The target is a phage tail protein from Limosilactobacillus.

Target sequence: MQIYIKQLKRKFNVPTSHKNMRRVLVMQKFFASMNNIEGKTAEQIFDLQIKAMDEADKFLKVVLNLKDKEIDRLDSEVNEEGKDATVDVVDYVCQRLMGQTDKQIAEEKKRVRENPKK

Starting minibinder sequence: MFPIILNEEQYKMMLDMIRDELRDLKEDGLEDEEDREEYESYFFLFKQVAAQMEEYYGNSEEYLKEIQ

Predicted starting complex, target first:
């Protein structure tokens, strides 16, 4: 599957392989775990957030074959909502690997903005 | 809160994948702490995805019963 990553201004060939689908699942596990705060100390939550960001960098290096320099550039950027640019790219790649099109992603983001979550 | 916005069929596919991982982990036994932590992480992810599917499509109850 070819995808365009606007933050990097490049097209990437990302196979819809079993390995990449499992990498998507693993990455989503780490993102979910950093929000699983019940019964955890502030230090434990912070450690989970660091781990999830480290795993995001590893995901992009493996799935997009990015070099450390490109990862460092992404890690230094934020989007218009103040969200980490690296996390945005990971989310996009995961959505595309799970079968969403660019049109569907744009429509869902528009729908969420008009009906914000709690 | 689950950050990825999917259509209904994609939510169901993801829930199926997580359920398979949880089953495999349970079948291998949850003997050490690392395996139990991994199971908990996937279980939490399953709950987050199901909650988001419920928010948008109102149909998560059957899936939540399966993971009890």
């Amino acid at each position: 599957m070819q995808i365009y990553i606007k933050q990097l201004k490049r097209k990437f060939n990302v196979p819809t392989s079993h390995k990449n689908m499992r990498r998507v699942l693993v990455m989503q596990k780490f993102f979910a775990s950093m929000n699983n705060i019940e019964g955890k100390t502030a230090e434990q939550i912070f450690d989970l957030q660091i781990k999830a960001m480290d795993e995001a960098d590893k995901f992009l290096k493996v799935v997009l074959n990015l070099k450390d320099k490109e990862i460092d550039r992404l890690d230094s950027e934020v989007n218009e909502e103040g969200k980490d640019a690296t996390v945005d790219v990971v989310d996009y790649v995961c959505q595309r690997l799970m079968g969403q099109t660019d049109k569907q992603i744009a429509e869902e983001k528009k729908r969420v903005r008009e009906n914000p979550k709690k | 809160m689950f950050p990825i916005i999917l259509n209904e069929e994609q939510y169901k596919m993801m829930l199926d994948m997580i359920r398979d991982e949880l089953r495999d982990l349970k079948e291998d036994g949850l003997e050490d702490e690392e395996d139990r932590e991994e199971y908990e992480s996937y279980f939490f992810l399953f709950k987050q995805v199901a909650a988001q599917m419920e928010e948008y499509y109102g149909n998560s109850e059957e899936y939540l019963k399966e993971i009890q």

All structures and outcomes here are computed rather than measured, with each change judged by comparing predicted interfaces.

## Mutant 1: F44M

The change F44M underperforms the starting design, our first parent, in silico. F44 sits on the binder's second helix and lies against target A32, N35 and N36. Methionine keeps the hydrophobic character but replaces a rigid ring with a flexible chain, which may settle less well on this small, partly polar patch. The mutant cannot be placed on the target with confidence, so its contacts are unknown.

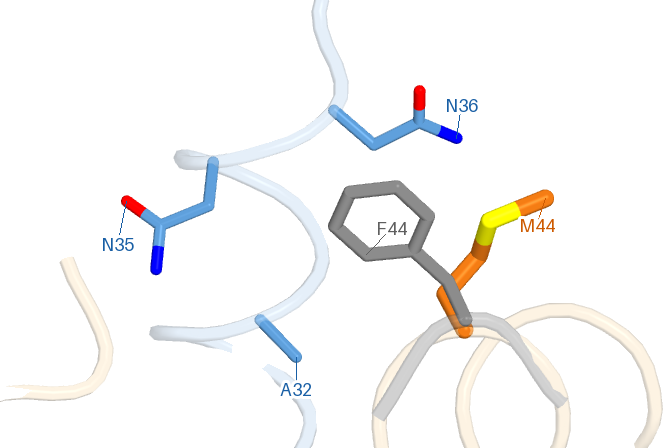
F44M beside target A32, N35 and N36, with the old side chain in gray, the new one in orange and target residues in blue. In every panel, a dashed line is a polar contact in that particular model; some don't hold up in repeat predictions, and the text doesn't count them.

## Mutant 2: F44R

Arginine at the same site, F44R, also underperforms the parent in silico. The ring that covered target A32, N35 and N36 gives way to a long, positively charged side chain, and no reliable pose emerges. Target K29 lies a helical turn from A32, so charge repulsion is one possible cause.

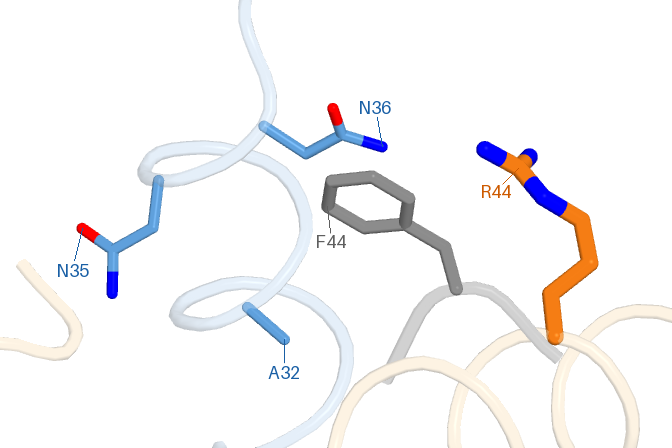
F44R with target A32, N35 and N36.

## Mutant 3: Y42V

With Y42V, the binder underperforms its parent in silico. Y42, also on the second helix, rests against target L25 and K29, whose side chains both offer hydrocarbon surface to a ring. Valine is probably too short to span them, and its β-branching is a poor fit for a helix. The predicted complex is too uncertain to check either idea.

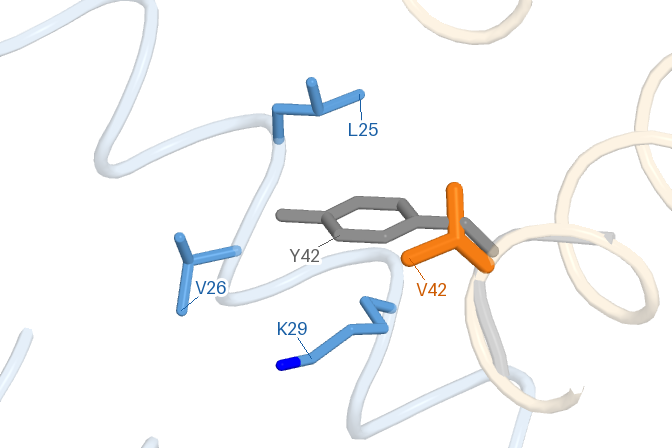
Y42V laid onto the parent's pose, with target L25, V26 and K29.

## Mutant 4: E21W

E21W underperforms in silico. In the parent, E21 reaches from the binder's first helix to form a salt bridge with target R22, and it also touches target L25. Tryptophan offers more surface for the leucine but has no charge to pair with the arginine. The missing charge or the added bulk could be responsible, though there is no dependable pose to inspect.

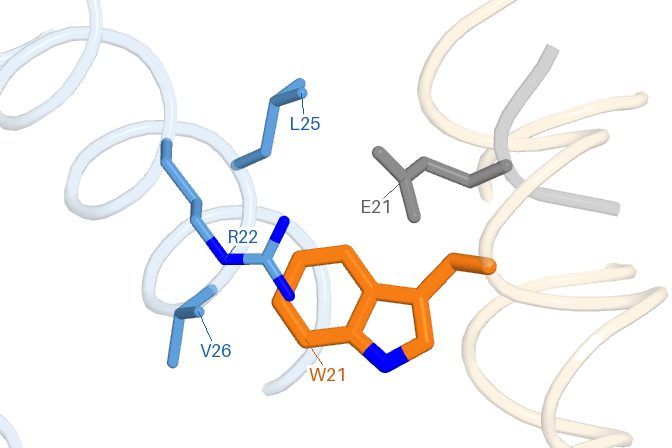
E21W near target R22, L25 and V26.

## Mutant 5: E21D

The change E21D likewise underperforms the parent in silico, and the binder's placement is again uncertain. Aspartate keeps the negative charge but is one methylene shorter. That suggests charge alone is insufficient here: the side chain may need glutamate's length to meet target R22 while lying along L25. Aspartate is also less comfortable in a helix.

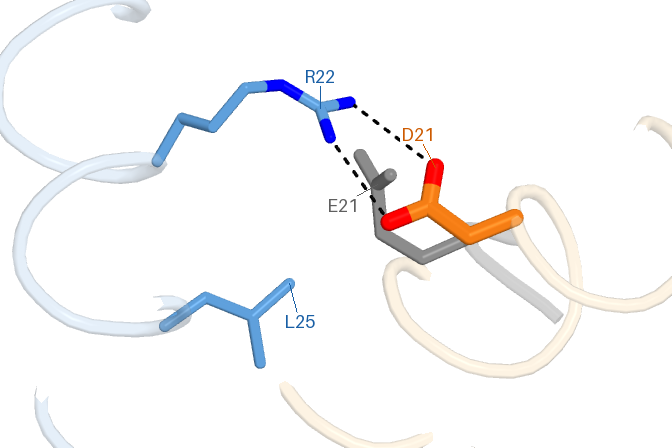
E21D with target R22 and L25.

## Mutant 6: E38Y

In silico, E38Y underperforms the parent. E38, on the binder's second helix, forms a salt bridge with target K29, which a neutral tyrosine cannot reproduce. The prediction does not settle where the mutant sits, but a reasonable inference is that this basic stretch of the target prefers an acidic partner.

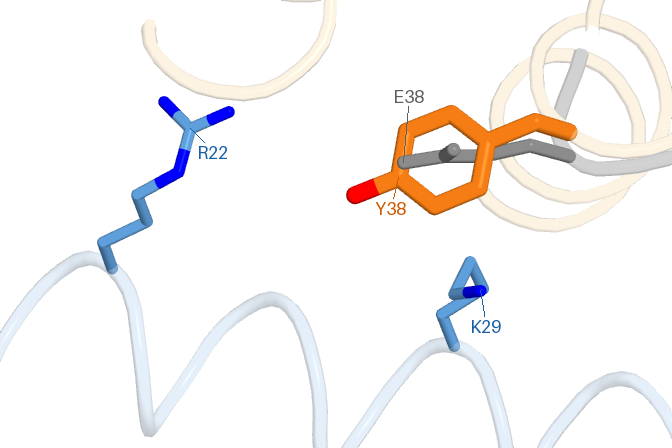
E38Y with target R22 and K29.

## Mutant 7: I5F

The I5F mutant underperforms in silico. I5 belongs to the binder's N-terminal loop, where it makes a backbone hydrogen bond to target Q100 and nestles against target E108 and V112. Phenylalanine has the same backbone, but its larger ring may push the loop out of the position that allows those contacts. Without a trustworthy pose, that remains a guess.

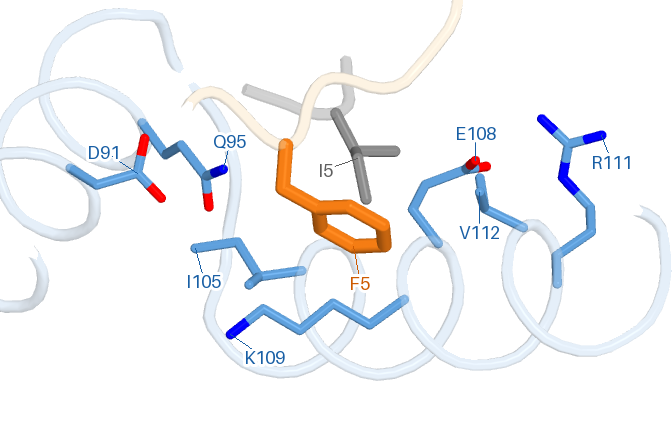
I5F among target residues including Q95, E108, R111 and V112.

## Mutant 8: S41A and Y42S

Together, S41A and Y42S underperform the parent in silico. Both original residues touch target K29, and Y42 also covers target L25. Shrinking the pair strips packing surface from the second helix, and the mutant finds no convincing pose. Loss of the ring would fit the Y42V result, although S41A may contribute too.

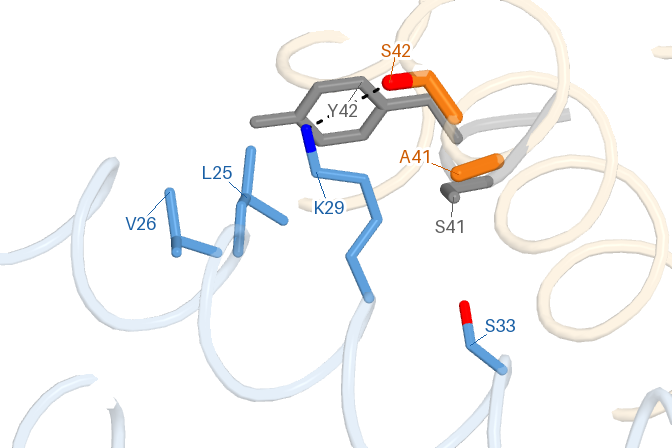
S41A and Y42S with target L25, V26, K29 and S33.

## Mutant 9: Y42F

Y42F outperforms the parent in silico by a wide margin. The phenylalanine lies against target L25 and K29 just as the tyrosine did, and only the hydroxyl is gone. Read alongside valine and serine, this suggests that the site favors an aromatic ring without a polar tip, perhaps because the hydroxyl is costly to bury.

Contacts also change farther away. Binder F2 picks up target A32, and binder Q48 and Y57 gain hydrogen bonds to target N35 and R111 respectively, while binder I4 loses touch with target M98. Some of the gain may therefore come from better seating of the whole binder. Y42F is carried forward in the new parent.

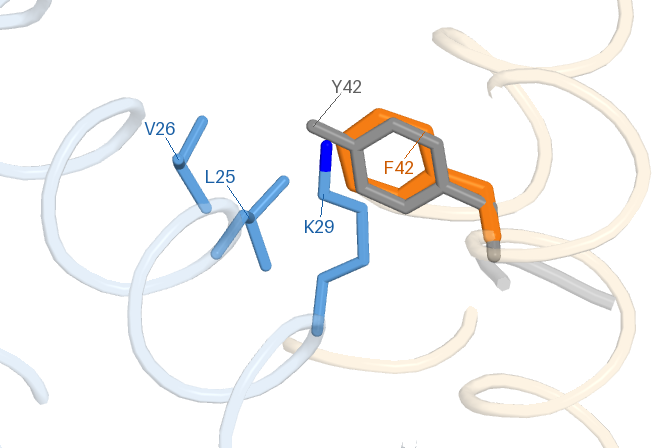
Y42F with target L25, V26 and K29.

## Mutant 10: M1Q and I4Y

The pair M1Q and I4Y performs about level with the parent in silico. In the binder's N-terminal loop, M1 only grazes target V87 and D91, and glutamine there holds no consistent contact. I4 sits against target Q28, C94 and Q95. The tyrosine replacing it hydrogen-bonds to Q28 and D91 and lies against both, as well as Q95 and M98.

The binder shifts as well. Its I5 gains a backbone hydrogen bond to target E108 but loses one to Q95, along with its contact with V112. Binder L6 and E21 gain packing against target Q100 and R22, while binder F2 leaves target A32. The gains and losses appear to cancel, and neither change is kept.

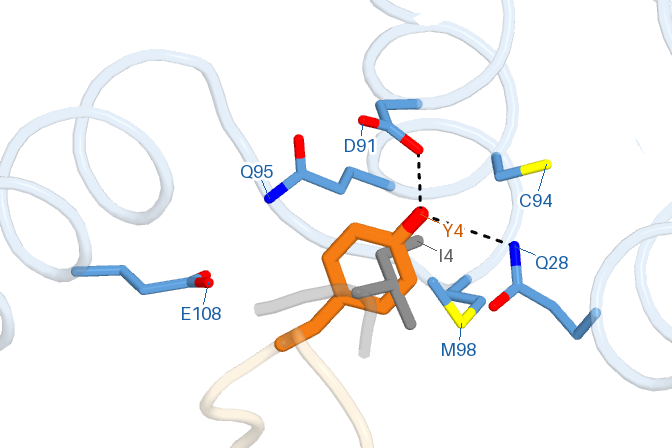
I4Y with target Q28, D91, C94, Q95, M98 and E108.

## Mutant 11: F2Y and E21R

Combining F2Y with E21R gives a mutant that underperforms severely in silico. The parent's F2 lies against target Q28, F31 and A32, and its E21 pairs with target R22. The mutant has no well-defined pose. Setting an arginine opposite R22 is the obvious suspect, in line with the other changes at binder position 21, but a new hydroxyl beside the nonpolar F31 and A32 could also hurt.

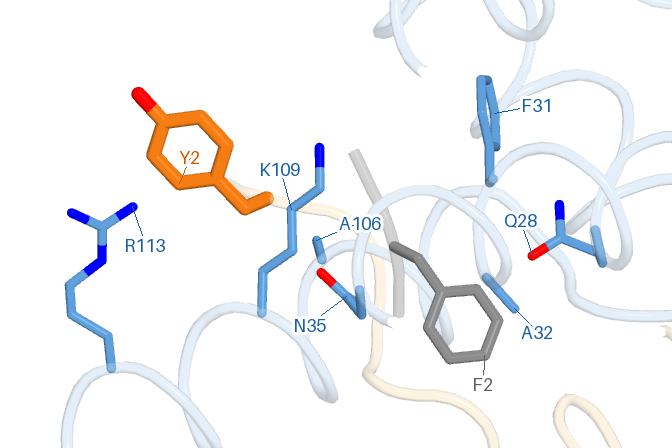
F2Y laid onto the parent's pose, with target residues including Q28, F31, A32 and N35.

## Mutant 12: Q10N and F44E

Combining Q10N with F44E gives a mutant that outperforms the parent in silico. On the first helix, Q10 hydrogen-bonds to the backbone of target M98 and leans on M98 and Q100. The shorter asparagine keeps that bond and trades the packing for a hydrogen bond to Q100. On the second helix, E44 still touches target A32 and N36 but gives up N35, which binder F2 now reaches. Binder I4 and L6 add contacts with target D91 and Q100 respectively.

Position 44 can evidently do without a ring in this background. An acid may suit the polar surroundings and nearby target K29 better than methionine or arginine did, although no salt bridge appears. Neither change is tested alone, so the credit belongs to the pair, and both join Y42F in the new parent.

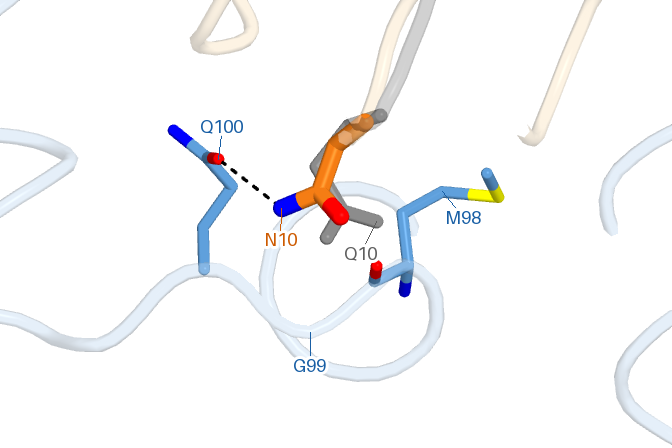
Q10N with target M98, G99 and Q100.

## Mutant 13: I4M and Y57H

I4M with Y57H underperforms the parent in silico. Methionine keeps the isoleucine's contacts with target Q28, C94 and Q95 but drops D91. On the second helix, Y57 hydrogen-bonds to target E108 and R111 and lies along R111, whereas the smaller histidine retains only the hydrogen bond to R111.

The binder's N-terminal contacts rearrange too: among other differences, M1 moves its backbone hydrogen bond from target D91 to N35, and I5 loses its backbone bond to target Q95. Either region could account for the decline.

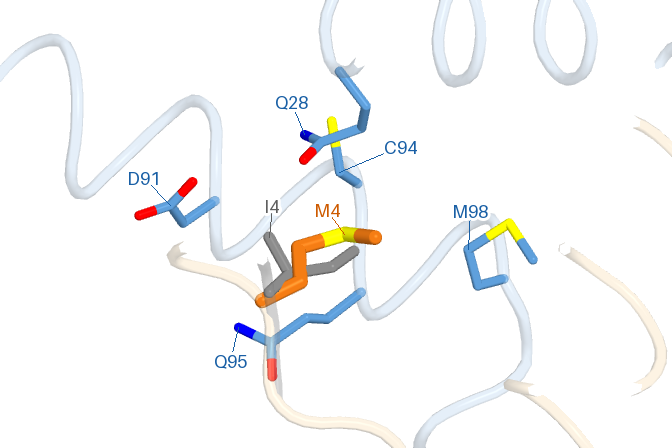
I4M with target Q28, D91, C94, Q95 and M98.

## Mutant 14: E55A

The single change E55A underperforms the parent in silico, and the drop is large. E55, on the second helix, touches target K117, while alanine has no lasting contact with the target. The glutamate may supply a general attraction to the target's lysine- and arginine-rich C-terminal end, but the lost contact alone does not explain so big an effect.

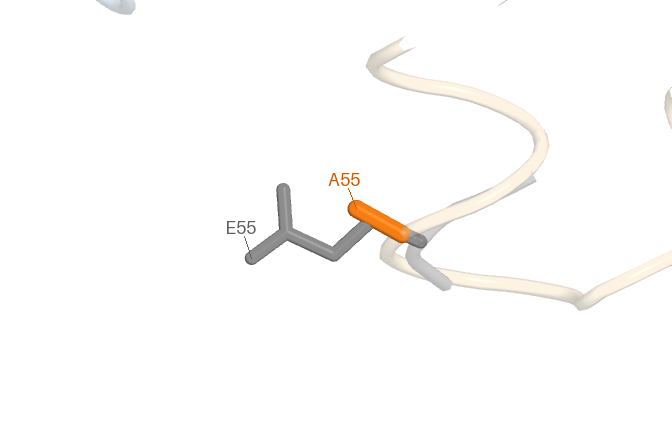
E55A, with the old binder laid onto the new pose and no target residue close enough to be drawn.

## Mutant 15: Q48R and Y57E

With Q48R and Y57E, the binder greatly underperforms in silico and cannot be positioned reliably. In the parent, Q48 rests on target A32 and hydrogen-bonds to its backbone, while Y57 links target E108 and R111. Arginine may be too long for the close approach to A32. Glutamate could pair with R111, but it lacks the ring and may be repelled by E108. The two effects cannot be separated.

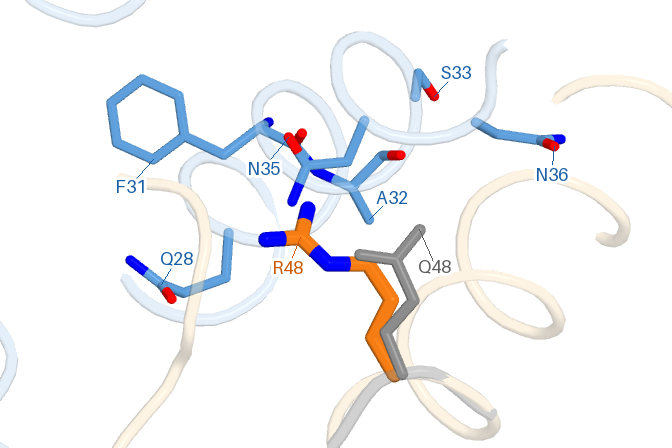
Q48R laid onto the parent's pose, with target residues including A32, S33, N35 and N36.

## Mutant 16: E38D

E38D roughly matches the parent in silico. In this parent, E38 forms its salt bridge with target R22, and the aspartate pairs with target K29 instead. Elsewhere, binder N7 loses contact with target E108, and binder M17 with target M98. Having alternative basic partners within reach may be why position 38 accepts a shorter acid when position 21 did not. The change is not kept.

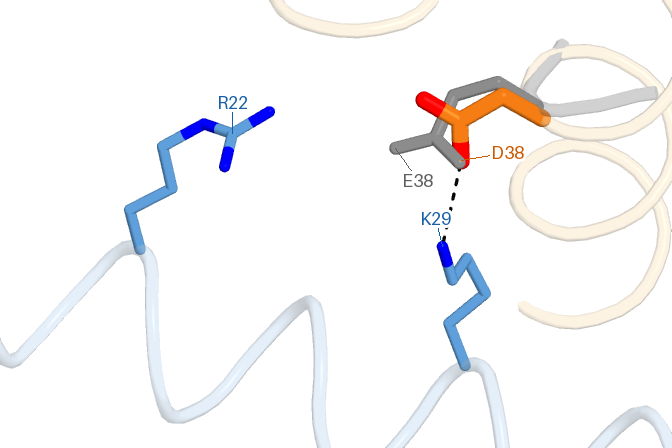
E38D with target R22 and K29.

## Mutant 17: M13K

In silico, M13K is about on a par with the parent. M13, on the first helix, touches target M98, and lysine does the same, presumably through its methylene chain. Binder N10 loses its hydrogen bond to the M98 backbone, and binder M14 comes away from target L25 and Q28, yet these losses carry no clear cost. The parent retains its methionine.

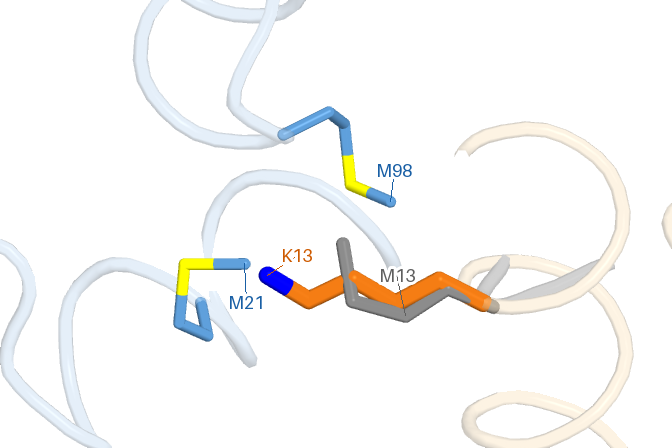
M13K with target M21 and M98.

## Mutant 18: I4M and Y56L

I4M with Y56L comes out about even with the parent in silico. M4 again contacts target Q28, C94 and Q95 without D91. Y56, on the second helix, touches target V112, whereas leucine finds no stable partner. The contact of binder N7 with target E108 and the salt bridge from binder E38 to target R22 also disappear.

The ring at position 56 thus seems dispensable. Since I4M is tolerated here, Y57H becomes the likelier cause of the decline in mutant 13, though I4M is never tested alone. Neither change is carried forward.

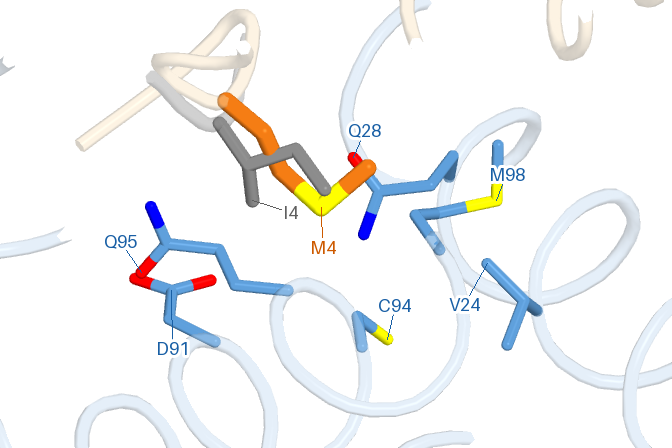
I4M with target V24, Q28, D91, C94, Q95 and M98.

## The final design

The best design is mutant 12, which carries Q10N, Y42F and F44E. It far outperforms the starting design in silico, and its interface is predicted with confidence.

Final sequence: MFPIILNEENYKMMLDMIRDELRDLKEDGLEDEEDREEYESFFELFKQVAAQMEEYYGNSEEYLKEIQ

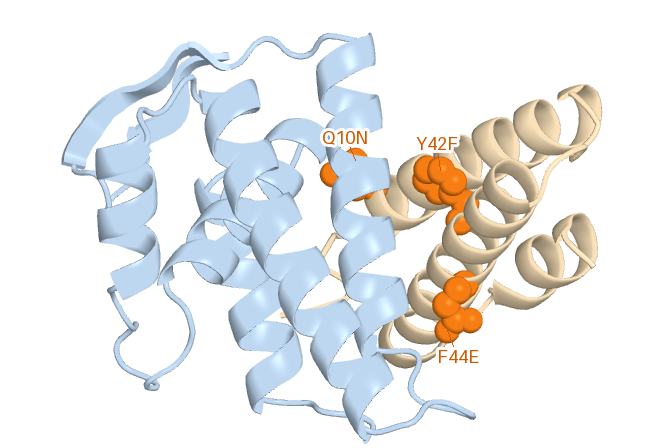
The whole final complex, with the target in pale blue, the binder in pale orange and the side chains changed by Q10N, Y42F and F44E as orange spheres.

## What this target wants from a binder

The predictions favor a hydrophobic center bordered by acids. The clearest preference is for phenylalanine at binder position 42, against target L25, V26 and K29. Binder M14, M17 and L45 also pack against that target helix, though they were never varied. Facing target R22 and K29, the predictions favor glutamate at binder position 21 and either acid at 38. Binder N10, hydrogen-bonded to target M98 and Q100, and binder E44, over target A32 and N36, are favored as a pair.

In the binder's N-terminal loop, F2, I4 and I5 supply hydrophobic packing, with position 4 apparently tolerant of other sizeable side chains. Toward the target's C-terminal end, the predictions strongly favor keeping binder E55 near target K117, and probably binder Y57 between target E108 and R111. Binder positions 13 and 56 look more forgiving.

The changes to avoid, by these predictions, are a small side chain at binder position 42, a shorter or nonacidic one at 21, an aromatic ring at 5 or 38, methionine or arginine at 44, and alanine at 55. F2Y and Q48R appear only in pairs that fare poorly, so they remain suspect without being individually implicated.